# Minibinder design against DinB

The binder covers a surface of the damage-inducible protein DinB, from Bacteroidota, made of a stretch of strands, neighbouring helices that bear hydrophobic residues and histidines, and a loop arginine. The 77-residue binder meets it with strands, loops and two helices.

Target sequence: MDAKTLIAELEFEMVSAGKLLNLVPADKLDWKPNSRAMTLGQLALHVALIPGRYTDFADTGTTTFETLVDHASPKSKAEVLESFKTSLAKGKAFFNNINQWENKTWNLMKGDKAVLTLPVPLFVRLLVFNHWVHHRGQLSTYLKTLNVSMPSIYGPSADENPFA

Starting binder sequence: SSSIERPDENTVILRLTIEHGGKTLSIRMILSYDENNKPDIEVEISAEDGSPLTLDDLFAIQKEAFLTFPDEIYDFI

Predicted complex (target, then binder):
């Protein structure tokens, strides 16, 4: 695992995420498919934030479960898109500092108890990249449900249909 | 080996096992919602023979048991 490979993966995945975020209808951010689901706004902001927010969790070394399941609502589509830019820069900076974290661990906390401990490289695979691809797929499904025109999504793309 | 169960609409249980150092090691992750839709998690890591876990056991199970989380786990976070 090295910084160049991680940054290449981030830059590859950011293209599909960026396309979907740009297609989000700004007037439908409060929409959700059911009472338990994130709203479109929450999901879009979550997709935007994962590269920076989750690499910051890894850098901090601990995160509470309450924090992991807390999905903020954006004020606007503009906030989502601006957050995406900042998030990507933070994620790239984290990957460039691989020597500082490659032998460290991350702890999931419930109160004062560490309930799960992962090596940071495994955290990056599971909670940054795979997690990001999962929610990006959900975002694609939300947009299809809302009948947003996505010609590039109807053609085959691993980045835009990770769940097929 | 792995399995996922949904005993009810409010609960997801992931069970993973690996063989390491002559031991069978297991992880159980239980994600659930309470009556107020508040999410909760429980995680248990153990050797099936009841022996104490070493640092090598914890590293091996973390490295080898998780290739990815199933969709049901990612849906919570």

All structures and effects on binding here are a prediction model's estimates, not measurements. Substitutions are always in the binder, and the residues they touch are the target's. Each trial is compared with the current lead, initially the starting design.

1. Pro39→His, Asp40→Gln and Tyr74→Trp replace a proline on target Phe65 and Val69, an aspartate salt-bridged to Lys110, and a tyrosine against Leu126, Asn130, His131 and His134. The set is predicted to favor binding and becomes the current lead. His39 keeps the proline's partners, Gln40 loses the bridge, and Trp74 lies against both histidines. Binder Phe59 and Gln62 gain packing along target residues 116–118, which may outweigh the losses, though no single substitution can be credited.

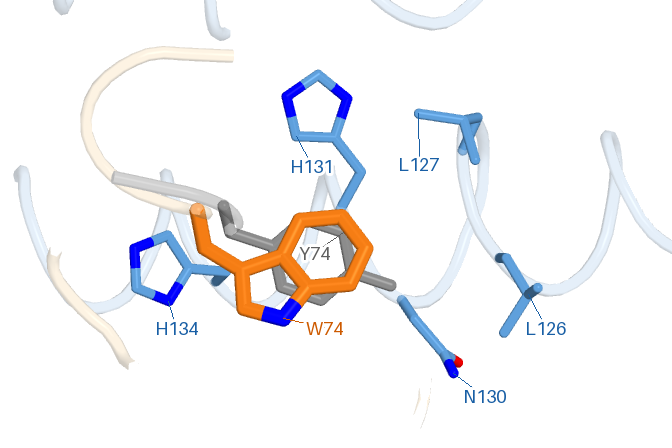
Tyr74→Trp, with the old side chain gray, the new one orange, and target residues including Leu126, His131 and His134 blue. The close-ups each come from a single predicted structure, whose polar contacts are dashed; the text follows the consensus of the predictions, so the two can differ.

2. Asn10→Asp, Ile41→Glu and Phe66→Ile alter a hydrogen bond to target Arg36, a contact with Phe65, and a ring among Leu116, Leu118, Leu126 and Leu127. Once they are adopted, the binder is expected to bind about as before, and the current lead stays. Asp10 forms a salt bridge with Arg36, and Glu41 still touches Phe65, while Ile66 reaches only Leu126. The bridge may offset the thinner packing.

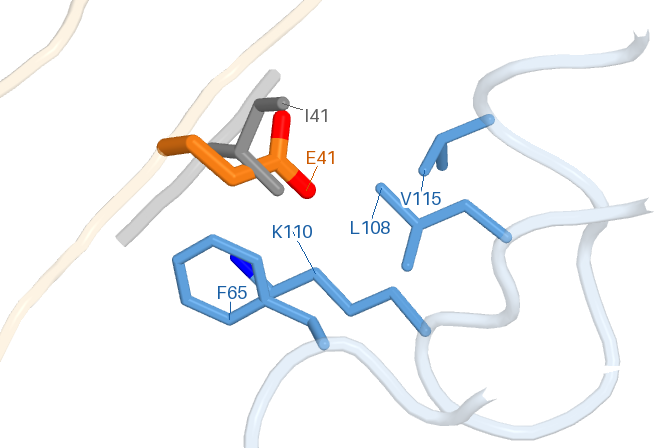
Ile41→Glu beside target Phe65, Leu108, Lys110 and Val115.

3. Glu9→Met, Gln40→Arg and Leu67→Met change residues that only graze the target, at Arg36, at Phe65 and Lys110, and at Leu126 respectively. With them, the modelled complex seems far more loosely bound, so they are dropped. Met9 gains a backbone hydrogen bond to Arg36, and binder Ile77 loses one to target His71. These shifts hardly explain so large a fall, though Arg40 may be unwelcome near the positive Lys110.

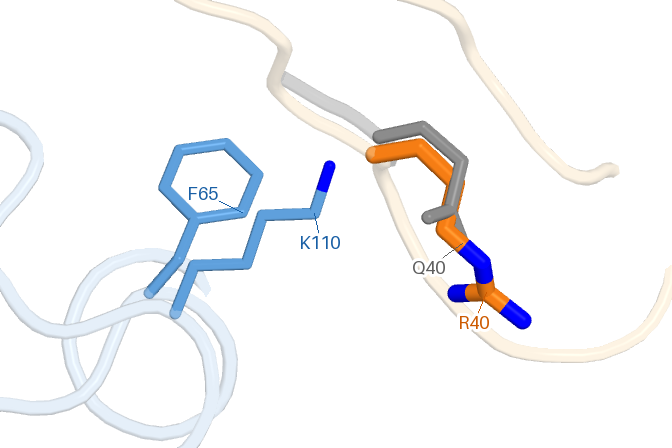
Gln40→Arg near target Phe65 and Lys110.

4. His39→Phe, Phe59→Leu and Trp74→Asn replace rings lying on target Phe65 and Val69, on Thr117 through Pro119, and on His131 and His134. The combination disfavors binding in the prediction and is not kept. Phe39 has the same partners, Leu59 retains only Pro119, and Asn74 hydrogen-bonds to His131. Shrinking the side chains at 59 and 74 probably buries less surface.

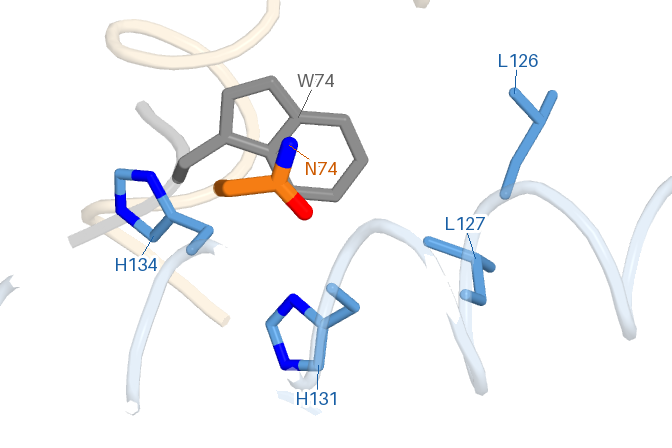
Trp74→Asn among target Leu126, Leu127, His131 and His134.

5. Ile27→Met, Tyr33→Arg and His39→Pro change a residue without steady contact, a ring against target Arg36, and another on Phe65 and Val69. This variant is predicted to bind more tightly and becomes the current lead. Met27 brushes Leu116, Arg33 leaves the target, and binder Glu9 now forms a salt bridge with Arg36. That bridge may help, as may the restored proline, which makes the same contacts with a stiffer backbone.

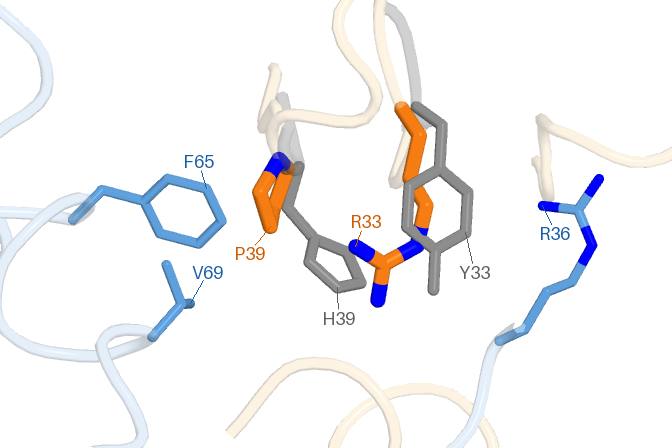
His39→Pro and Tyr33→Arg with target Arg36, Phe65 and Val69.

6. Asn10→Asp, Asp71→Glu and Ile77→Asn alter a partner of target Arg36, a light contact with His134, and the terminal residue nestled against Tyr54, Leu68 and His131. The computed complex seems more loosely bound, and the current lead stands. Asp10 again bridges to Arg36, and Glu71 remains peripheral. Asn77 adds hydrogen bonds but keeps only the Leu68 packing, suggesting that polar bonds repay lost hydrophobic contact poorly here.

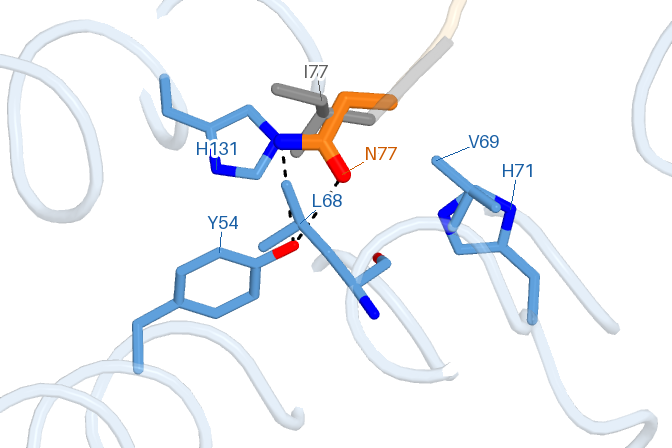
Ile77→Asn beside target Tyr54, Leu68, His71 and His131.

7. Glu9→Asp, Glu44→Arg and Ile77→Met change the salt bridge to target Arg36, a position off the interface, and the same terminal packing. Their predicted influence is roughly neutral, and they are not carried forward. Asp9 loses the bridge, while Met77 touches Leu68 and bonds through its backbone to His46, Tyr54, His71 and His131. Another long hydrophobic residue appears acceptable at the terminus.

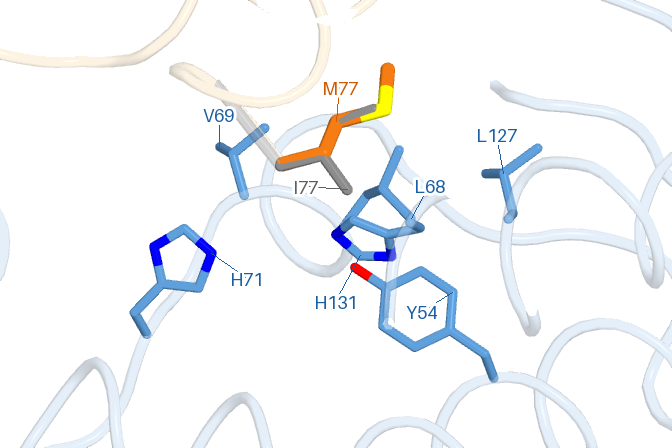
Ile77→Met beside target Tyr54, Leu68, His71 and His131.

8. Glu9→Ser, Ile41→Val and Gln62→Met replace the partner of target Arg36, a residue on Phe65 and Lys110, and a glutamine that lies on Leu116 and Leu118 and hydrogen-bonds to the Thr117 backbone. The resulting binder is expected to bind far more loosely and is discarded. Ser9 loses the bridge, Val41 keeps only Phe65, and Met62 only Leu116. Methionine cannot replace the amide's bond to the target strand, a plausible cause, though not an isolated one.

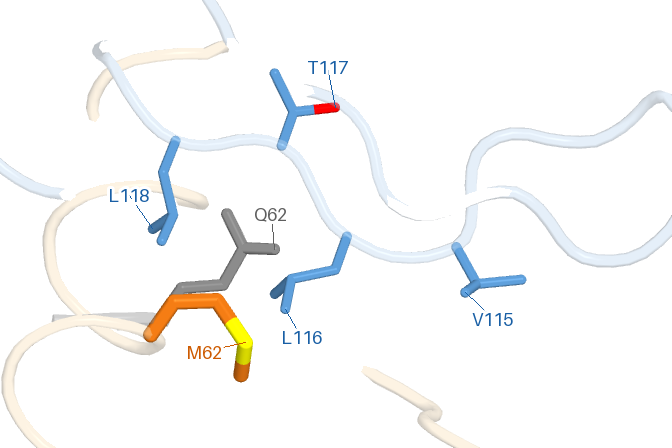
Gln62→Met along target Val115, Leu116, Thr117 and Leu118.

9. Glu9→Tyr, Ile41→Met and Pro70→Trp alter the bridge to target Arg36, the packing against Phe65 and Lys110, and a faint contact with His134. With these, the predicted complex seems looser, so the current lead remains. Tyr9 rests on Arg36, Met41 trades Lys110 for Leu108, and Trp70 engages Asn130 and His134. The added contacts may not compensate for losing the bridge and the packing of binder Ile77 against target His131.

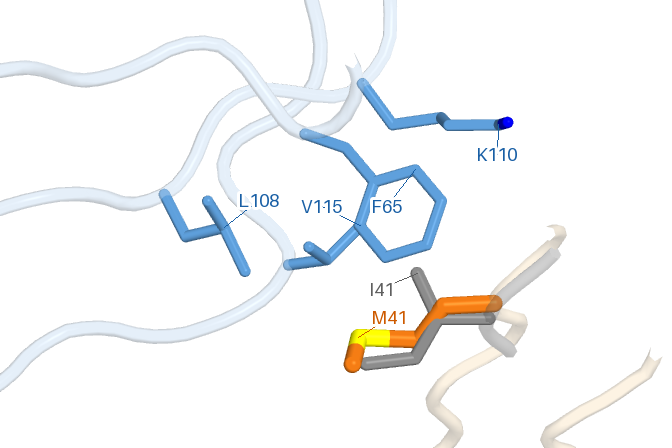
Ile41→Met among target Phe65, Leu108, Lys110 and Val115.

10. His20→Arg, Lys63→Glu and Trp74→Tyr change a residue off the interface, one on target Leu122, and a ring against Leu126, Leu127, His131 and His134. Together they are computed to favor binding, giving a new current lead. Arg20 stays clear and Glu63 keeps Leu122. Tyr74 regains its hydrogen bond to the Leu126 backbone, and binder Asp75 its bond to His134. These bonds may help, but since the reverse substitution accompanies a gain in trial 1, tyrosine's advantage over tryptophan is uncertain.

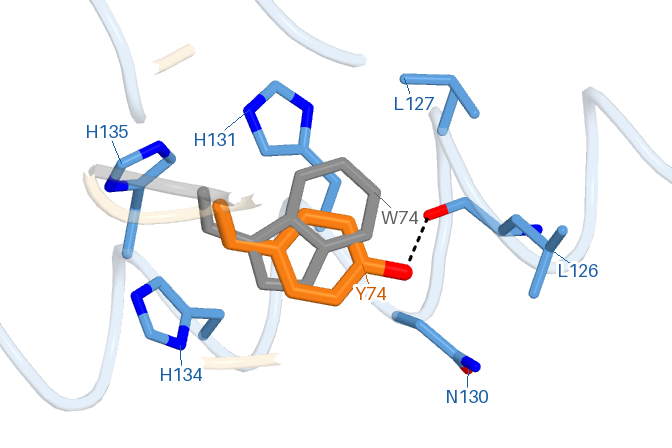
Trp74→Tyr with target Leu126, Asn130, His131, His134 and His135.

11. Tyr74→Asp, Phe76→Leu and Ile77→Val shrink residues that touch target Leu126 and the nearby histidines, Phe65, and Leu68 and His131, respectively. Once they are made, the binder is predicted to bind more loosely, and they are dropped. Leu76 and Val77 largely preserve their contacts. Asp74 bonds to His131 but loses Leu126 and Asn130, so the missing ring is the likeliest cause.

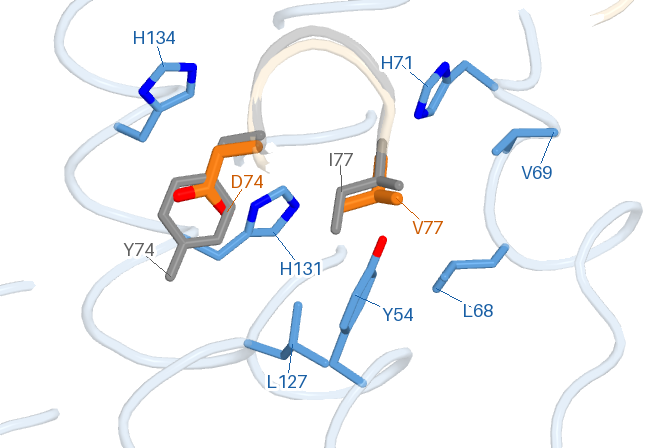
Ile77→Val and Tyr74→Asp with target Tyr54, Leu68, His131 and His134.

12. Gly22→Asp, Gln40→Asp and Ile41→Val change a loop residue without steady contact, a hydrogen bond to target Lys110, and packing against Phe65, Lys110 and Val115. The modelled complex seems about as tightly bound, leaving the current lead in place. Asp40 bridges to Lys110, and Val41 keeps Phe65. Valine appears tolerable here, which points further toward Gln62→Met in trial 8.

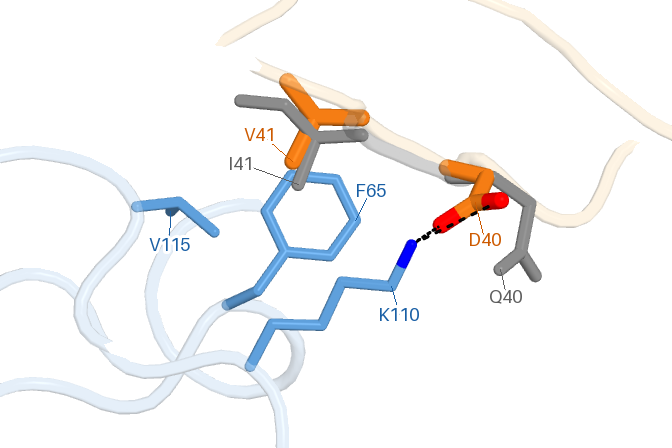
Ile41→Val and Gln40→Asp near target Phe65, Lys110 and Val115.

13. Ile4→Glu, Lys23→Asn and Gln40→Asp alter two residues away from the interface and the hydrogen bond to target Lys110. The expected effect on binding is about neutral, and the current lead is retained. Asp40 again forms the salt bridge, which seems worth no more than glutamine's bond, perhaps because water competes for the charges.

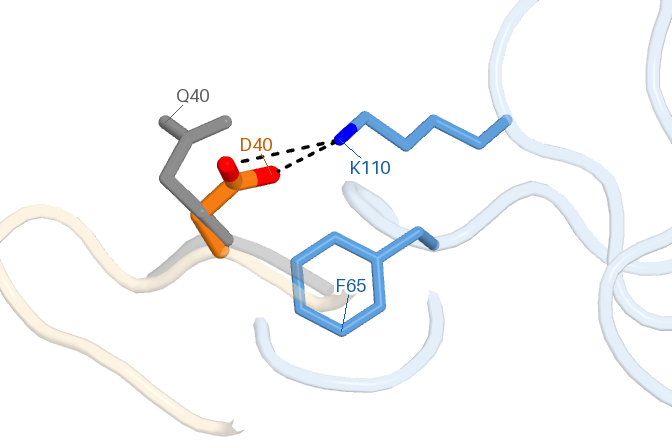
Gln40→Asp near target Phe65 and Lys110.

14. Asn37→Glu, Pro39→Trp and Tyr74→Gln replace a residue skimming target Arg36, the proline on Phe65 and Val69, and the ring spanning Leu126 to His134. This variant is computed to bind more loosely and is set aside. Glu37 has no steady contact, and Trp39 gains no new partner. Gln74 keeps the hydrogen bond to Leu126 but loses packing there and on Asn130, suggesting that the bond cannot stand in for a ring.

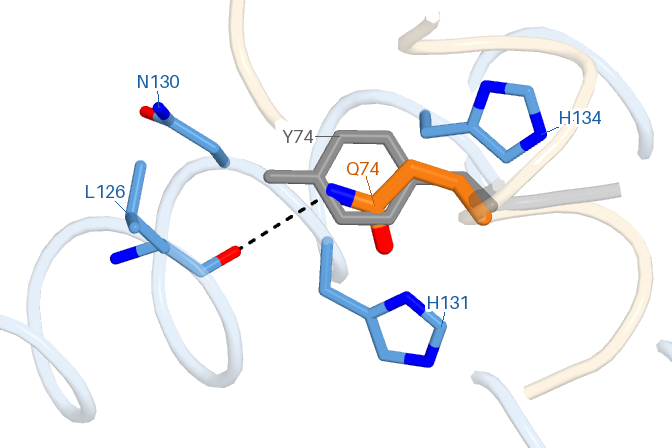
Tyr74→Gln among target Leu126, Asn130, His131 and His134.

15. Glu9→Arg, Arg33→Lys and Tyr74→Ile change two residues near target Arg36 and the ring against Leu126 and the histidines. With them, the predicted complex seems more loosely bound, and the current lead stays. Lys33 is clear of Arg36, but Arg9 brings another positive charge close. Ile74 touches His131, His134 and His135 yet misses Leu126, so hydrophobicity alone is probably insufficient there.

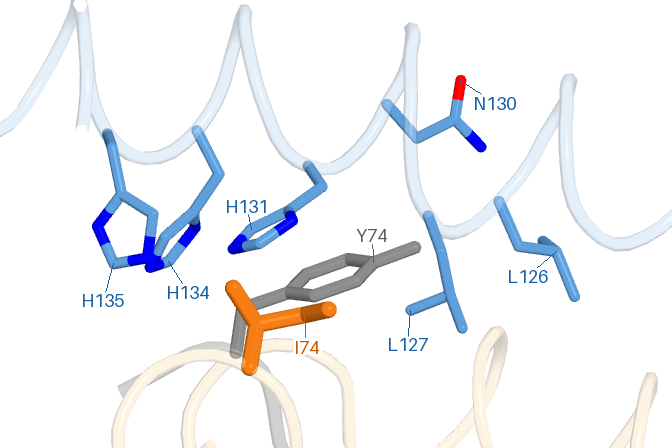
Tyr74→Ile among target Leu126, His131, His134 and His135.

The best design is that of trial 10, predicted to bind far better than the start. It carries Arg20, Met27, Arg33, Gln40 and Glu63, with Pro39 and Tyr74 restored. Several of these changes make little direct contact, so the contacts explain the gain only partly.

Final binder sequence: SSSIERPDENTVILRLTIERGGKTLSMRMILSRDENNKPQIEVEISAEDGSPLTLDDLFAIQEEAFLTFPDEIYDFI

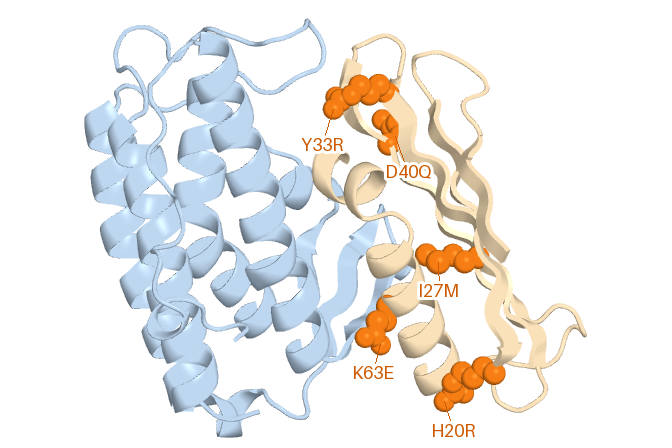
The final complex, with the target pale blue, the binder pale orange, and side chains that differ from the start as orange spheres.

The predictions, all drawn from grouped substitutions, favor an aromatic residue at binder position 74, against target His131, His134 and Leu126. Every set placing Asn, Asp, Gln or Ile there fares worse. Along target residues 116–119, they favor the binder's Phe59 for packing and Gln62 for its bond to the target backbone. Binder position 77 suits a sizeable hydrophobic residue, Ile or Met, against target Leu68.

Around target Phe65 and Lys110, the predictions favor a binder with Pro or His at 39, Gln or Asp at 40, and Ile at 41, although Val and Glu can be tolerated there. Binder position 66 meets target Leu126 with either Phe or Ile. More tentatively, they argue against Phe or Trp at 39, a polar side chain at 77, and arginine at 9 or 40, near the target's positive Arg36 and Lys110.